The target is a halobacterial output domain-containing protein from Halorussus, possibly one domain of it.

Target sequence: MNEDNTVQILATDPEDGTYRVTYSYPSDPPSIAVPLAIVEMTDSDVMDLRPLYEATEVDPDALDDLFRPTASGAVRECNVTFRYHGYEVTVKSYGRIVIRETVFQ

Starting minibinder: PKLSREEKIEIVEEVIKIIEKNFPEIAEKAKRMFEKYIEKGDLKSLRKALIYLLLAIWYYEPKYKKRLYDPELLEKAEKLLKEIEEEENQ

A model of the two together, with the target as the first chain:
Amino acid sequence: MNEDNTVQILATDPEDGTYRVTYSYPSDPPSIAVPLAIVEMTDSDVMDLRPLYEATEVDPDALDDLFRPTASGAVRECNVTFRYHGYEVTVKSYGRIVIRETVFQ
Amino acid sequence: PKLSREEKIEIVEEVIKIIEKNFPEIAEKAKRMFEKYIEKGDLKSLRKALIYLLLAIWYYEPKYKKRLYDPELLEKAEKLLKEIEEEENQ
Repeated sequence: MNEDNTVQILATDPEDGTYRVTYSYPSDPPSIAVPLAIVEMTDSDVMDLRPLYEATEVDPDALDDLFRPTASGAVRECNVTFRYHGYEVTVKSYGRIVIRETVFQ
Repeated sequence: PKLSREEKIEIVEEVIKIIEKNFPEIAEKAKRMFEKYIEKGDLKSLRKALIYLLLAIWYYEPKYKKRLYDPELLEKAEKLLKEIEEEENQ
């Protein structure tokens, strides 16, 4: 059996447009996992996404460092929320991502 | 017109070599997905490998403050991705 899935959508809530996503943590950095999740959710062409550093105020290096386990194996318990490609994205500890559709006015 | 199996393999192998220098863990994961294409012709796995490699090139160049790719290679990779997506939609 092959476990090469990078991103897995665990649940959706159609009433509020929420996607609960996991990725290959900690081997994959969240800065790759976020755009990959958007591609998987929307079946978008990856070449149509703008990089995080261009499209958001999030520094992808800082995001990756924040969730990287420490030398002792400890993981910071935190959430980072930002808007990306028309979605509200929350990166959580332990390889969890919540992606929520937003309504623009 | 369409890329042959050998041409697809050459493109992906070339991208992996570029990524491997700076992102060995990413390259290793892409290699595992690529092997499923080599062994079984699994286009879904080839698509995932290519997306993973392209994300590494496109999103991590600023991290290293230098260009990591040949523009011609990126164009070939994009063409391959579009062909795979068309084949998957049959």

Every structure and binding outcome here comes from computation rather than experiment.

## Mutant 1: Y59E

The Y59E mutant is predicted to bind less strongly than the starting design, the first incumbent. The swap puts an acid in place of an aromatic ring on binder helix 3. Neither design docks reliably, so contacts cannot explain the drop.

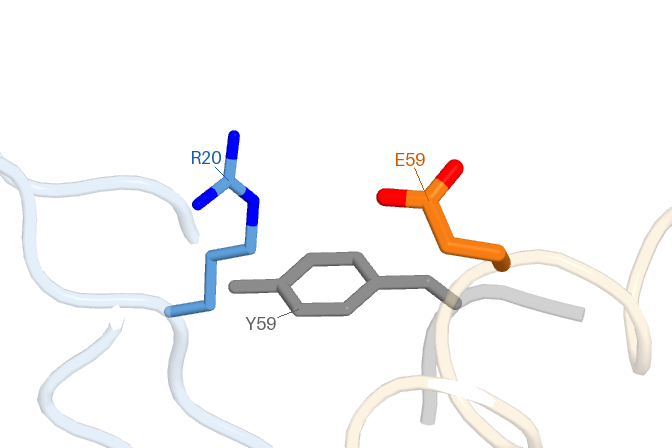
Y59E near target R20, with the old binder laid onto the new pose, the old side chain gray, the new one orange and target residues blue. Throughout, dashed lines are the polar contacts of just the one model drawn; only those that persist from model to model count as bonds in the text.

## Mutant 2: L53A

Consider L53A: predicted affinity stays about level with the incumbent's. Trimming this helix 3 leucine leaves the binding mode unresolved, and the swap is not kept.

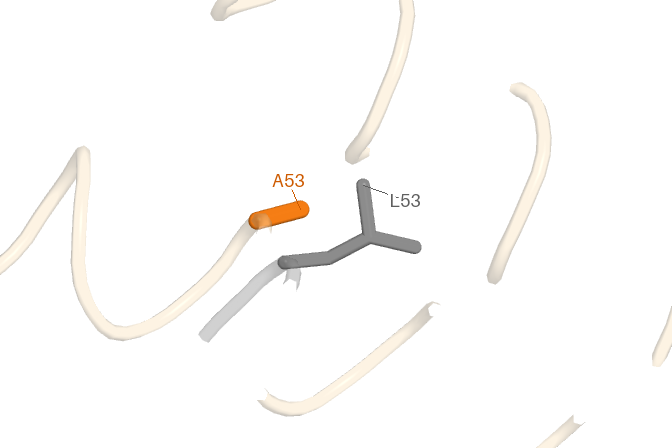
L53A, with no target residue close enough to be drawn.

## Mutant 3: M33L, R47F, L54R

Carrying M33L, R47F and L54R, the binder underperforms the incumbent in predicted binding. Helix 2 changes conservatively, while helix 3 loses a charge at one position and gains one at another. Docking remains uncertain, leaving no contacts to interpret.

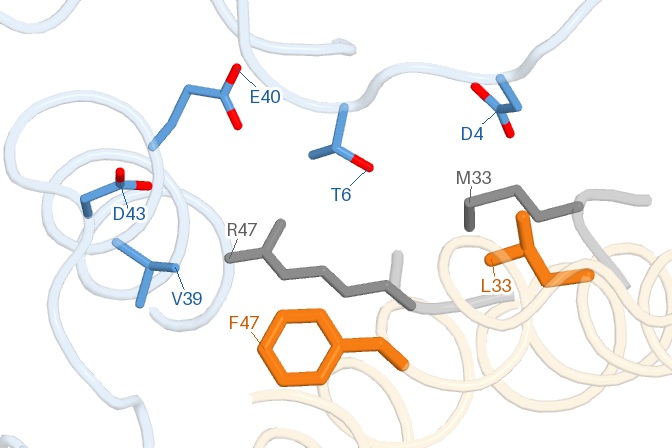
R47F and M33L with target D4, T6, V39, E40 and D43.

## Mutant 4: I51L

For I51L, predicted binding improves, and this mutant becomes the incumbent. A credible complex now appears, with binder L51 on helix 3 resting against the target's helical L36, V39 and V46. Leucine branches farther from the backbone than isoleucine and favors helices more, so it may fit this hydrophobic patch more easily.

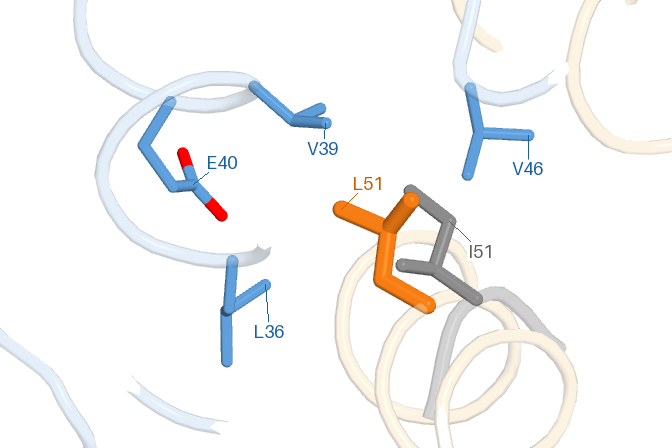
I51L with target L36, V39, E40 and V46.

## Mutant 5: L55F

The L55F mutant appears to bind less strongly than the incumbent in the prediction. Binder L55, on helix 3, nestles among target I32, P35, L36 and V46. Phenylalanine trades I32 for V39, and binder W58 and Y59 gain contacts. However, binder K29, K48 and Y52 lose their hydrogen bonds to the target backbone at N5 and V7. The larger ring probably shifts the binder away from that loop.

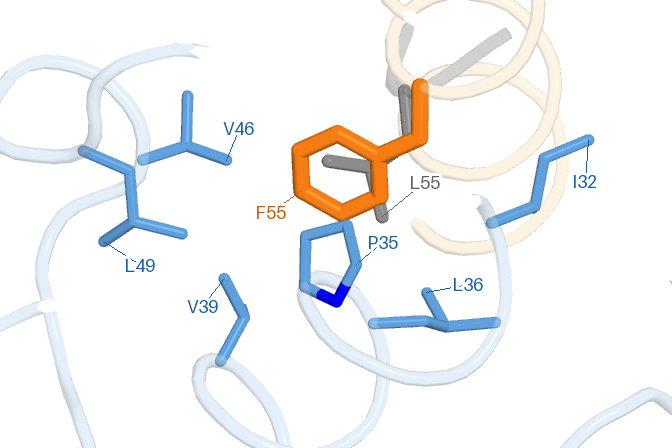
L55F with target I32, P35, L36, V39, V46 and L49.

## Mutant 6: R47E, Y52I, P62E

With R47E, Y52I and P62E, predicted affinity falls far below the incumbent's. All lie on helix 3. In the incumbent, R47 forms a salt bridge with target E40, and P62 leans on target Y53. Binder Y52 contacts target D28, I32 and L36 while hydrogen bonding to D28 and the V7 backbone. The mutant has no dependable placement. Charge repulsion at E40 and loss of the tyrosine hydroxyl are both plausible causes.

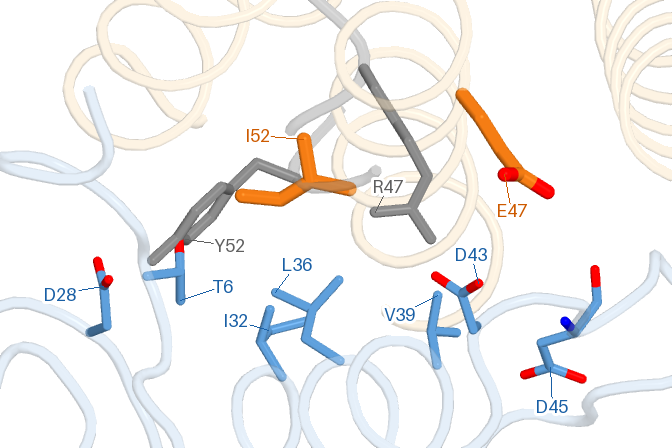
Y52I and R47E with target T6, D28, I32, L36, V39, D43 and D45.

## Mutant 7: Y59F, Y60F, P62E

A binder carrying Y59F, Y60F and P62E trails the incumbent in modelled binding. Binder Y59 lies against target P35, L49, R50 and P51 and hydrogen bonds to the V46 and L49 backbone, while Y60 covers target P29 and I32. The mutant sheds both hydroxyls and the proline beside target Y53. Docking becomes uncertain, with no single swap identifiable as the cause.

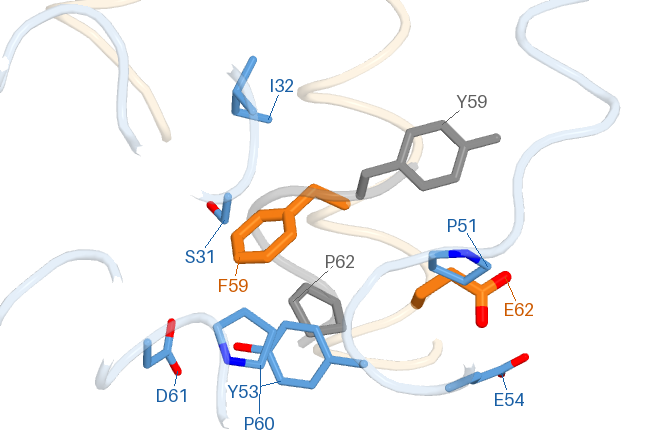
Y59F and P62E with target S31, I32, P51, Y53, E54, P60 and D61.

## Mutant 8: R32Q, L51I, K63E

For R32Q, L51I and K63E, the prediction is much weaker binding than the incumbent's. Binder R32 and K63 have no stable target partners, whereas L51 sits on target L36, V39 and V46. As in the earlier isoleucine designs, no reliable complex forms. That points to the reversal at 51, though making the binder more negative beside an acidic target could also contribute.

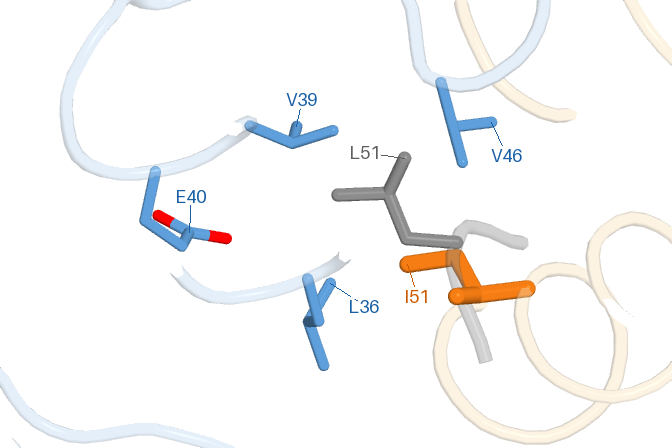
L51I with target L36, V39, E40 and V46.

## Mutant 9: E25M, I26Q, Y60Q

The mutant with E25M, I26Q and Y60Q is expected to bind less strongly than the incumbent. On helix 2, E25 only grazes target P26 and S27, and I26 brushes target I32. Binder Y60 makes fuller contact with P29 and I32. The mutant's placement is unresolved, perhaps because the glutamines remove hydrophobic cover around I32.

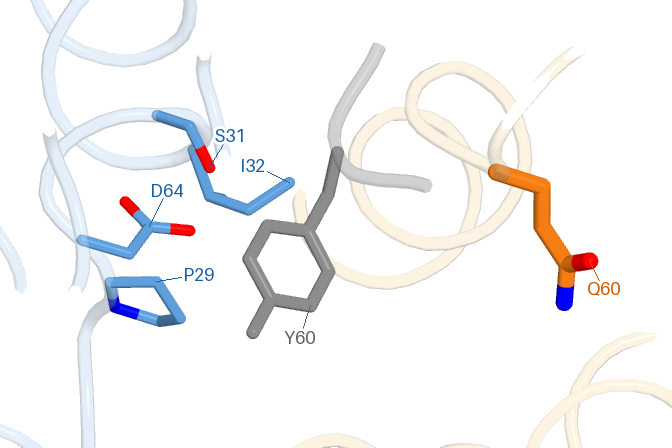
Y60Q with target P29, S31, I32 and D64, the variant laid onto the earlier design's pose.

## Mutant 10: R47Q, Y52I, K65E

Consider R47Q, Y52I and K65E: computed affinity drops sharply from the incumbent's, and no clear docking survives. Binder K65, in a loop, only skims target Y53. Glutamine at 47 avoids repelling target E40 but cannot form the salt bridge, and isoleucine at 52 again lacks the hydroxyl for target V7 and D28. Either loss could matter.

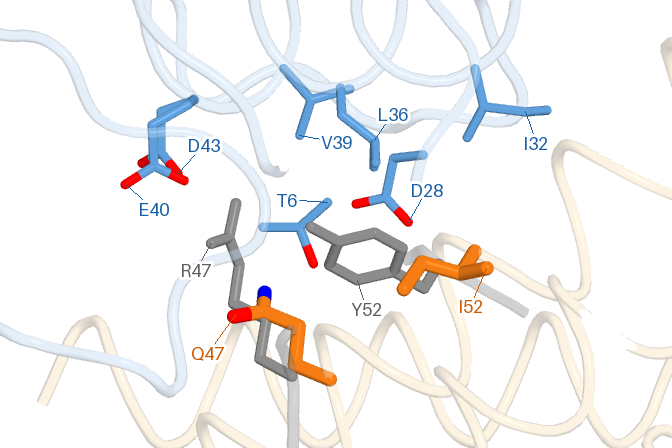
Y52I and R47Q with target T6, D28, I32, L36, V39, E40 and D43.

## Mutant 11: E25M, Y59F, P62Y

Carrying E25M, Y59F and P62Y, the binder falls far short of the incumbent in predicted binding. It alters a marginal helix 2 contact, removes the hydroxyl near target V46 and L49, and replaces the compact proline beside target Y53 with a bulky ring. The complex becomes uncertain, as with the other replacements of P62, but none of those isolates that position.

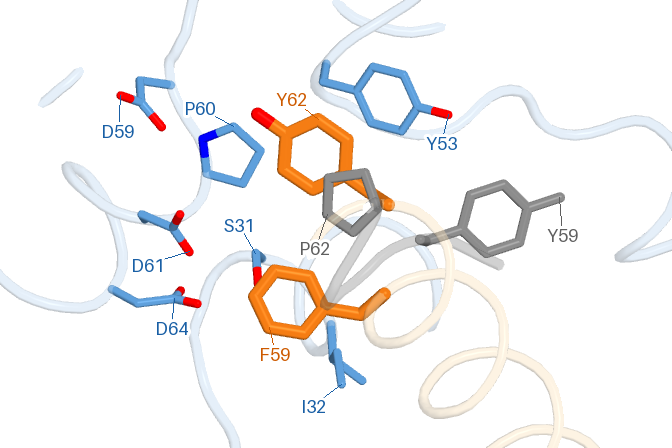
Y59F and P62Y with target S31, I32, Y53, D59, P60, D61 and D64.

## Mutant 12: R32E, Y52K, Y59L

For R32E, Y52K and Y59L, modelled binding is greatly weakened relative to the incumbent. Binder R32 has no lasting contact, but both tyrosines combine ring packing with hydrogen bonds to the target backbone. Lysine and leucine probably cannot reproduce that combination, and the mutant finds no settled placement.

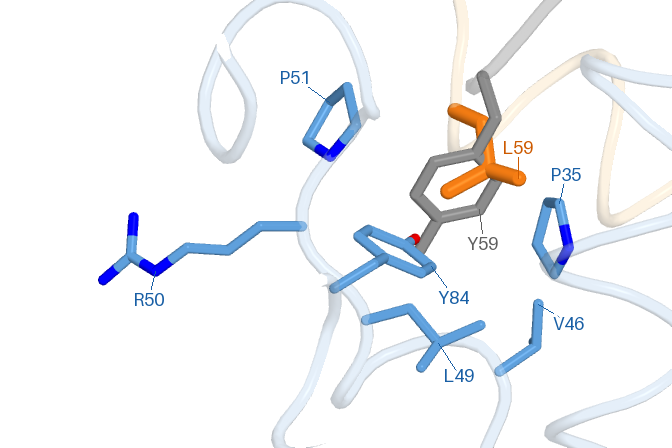
Y59L with target P35, V46, L49, R50, P51 and Y84.

## Mutant 13: K48F, Y59F, E85K

The mutant with K48F, Y59F and E85K is predicted to bind more strongly than the incumbent and replaces it. Position 48 exchanges a hydrogen bond to the target V7 backbone for ring contact with L36 and E40. Binder F59 keeps the tyrosine's packing without its hydrogen bonds, while neighboring W58 gains one to the target L49 backbone.

On helix 4, E85 had no steady partner, but K85 forms a salt bridge with target D43 and a hydrogen bond to the S44 backbone. Added hydrophobic contact and better charge pairing may both help. The Y59 hydroxyl is evidently dispensable in this combination.

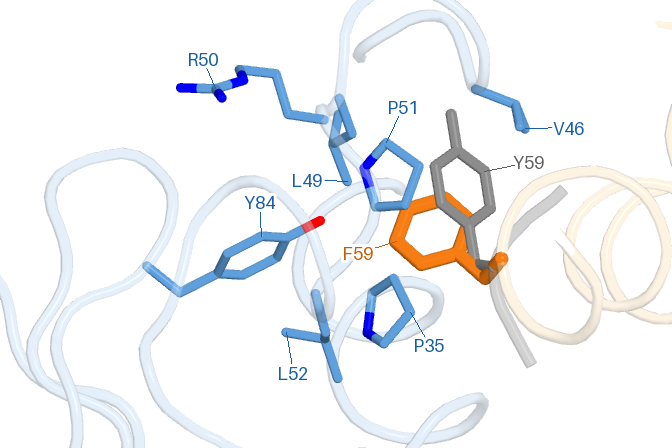
Y59F with target P35, V46, L49, R50, P51, L52 and Y84.

## Mutant 14: E25R, F59Y, E78M

With E25R, F59Y and E78M, predicted affinity is lower than the incumbent's. Binder position 25 stays peripheral, and 78 on helix 4 still touches target M47. The restored tyrosine leaves the site around target P35 and P51 and only grazes Y53. Binder K63 gains a backbone hydrogen bond to Y53, but Y60 loses its bond to target D64. This rearrangement may explain the decline.

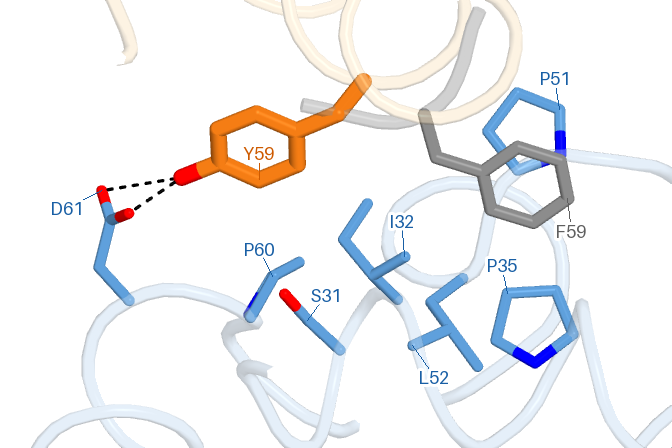
F59Y with target S31, I32, P35, P51, L52, P60 and D61.

## Mutant 15: F48S, F59H, K82I

A binder carrying F48S, F59H and K82I does far worse than the incumbent in computed binding. Serine removes the ring against target L36 and E40, histidine makes the contact near target P35 and P51 more polar, and isoleucine eliminates helix 4's salt bridge to target D45. These changes together probably explain why it no longer docks reliably.

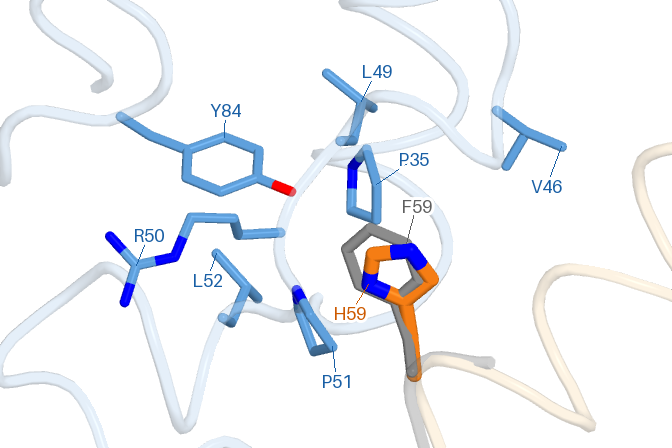
F59H with target P35, V46, L49, R50, P51, L52 and Y84.

## Mutant 16: M33L, F59E, E61A

For M33L, F59E and E61A, predicted binding improves, and the mutant becomes the incumbent. Binder L33 reaches target T6, where methionine had no consistent contact. E59 leaves the phenylalanine's contacts with target P35, L49 and R50, lying along P51, L52 and P60 and hydrogen bonding to the L52 and Y53 backbone. Its carboxylate suits backbone NH groups.

Position 61 has no steady partner either way, though alanine offsets the added charge. Binder Y52, Y60 and E78 also gain contacts with target T6, P60 and the V46 backbone, respectively. No swap can take sole credit. Both M33L and E59 appeared in earlier losing mutants, so their value may depend on the surrounding sequence.

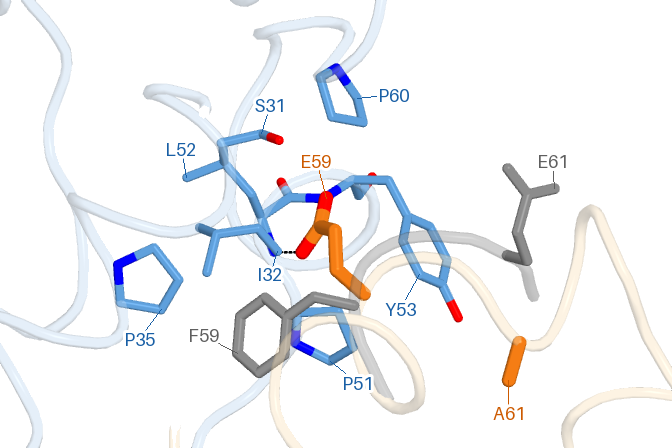
F59E and E61A with target S31, I32, P35, P51, L52, Y53 and P60.

## The resulting design

Mutant 16 is the best overall, with a confidently modelled interface and far better predicted binding than the start. It carries M33L, K48F, I51L, Y59E, E61A and E85K.

Final sequence: PKLSREEKIEIVEEVIKIIEKNFPEIAEKAKRLFEKYIEKGDLKSLRFALLYLLLAIWEYAPKYKKRLYDPELLEKAEKLLKEIKEEENQ

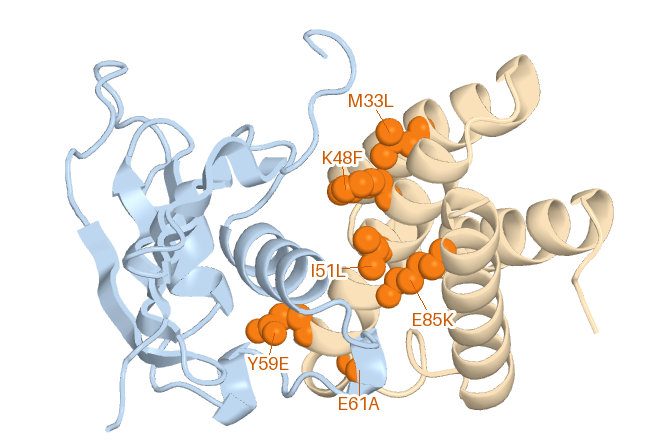
The final complex, with the target pale blue, the binder pale orange and side chains that differ from the start as orange spheres.

## What this target wants

The predictions favor a hydrophobic face on binder helix 3, with F48, L51, L54, L55 and W58 covering the target patch around L36 and V46. The single swaps support leucine at both 51 and 55.

Around that core, the models favor side chains that both pack and hydrogen bond: Y52 toward target V7 and D28, Y60 toward S31 and D64, and, in the final setting, E59 toward the L52 and Y53 backbone. Basic residues suit the acidic rim, with binder K29, K36, R47, K63, K82 and K85 meeting target D28, D4, E40, D61, D45 and D43, respectively.

The predictions disfavor isoleucine at 51 and phenylalanine at 55. They also argue against replacing R47, Y52, P62 or K82, although those positions were only changed alongside others.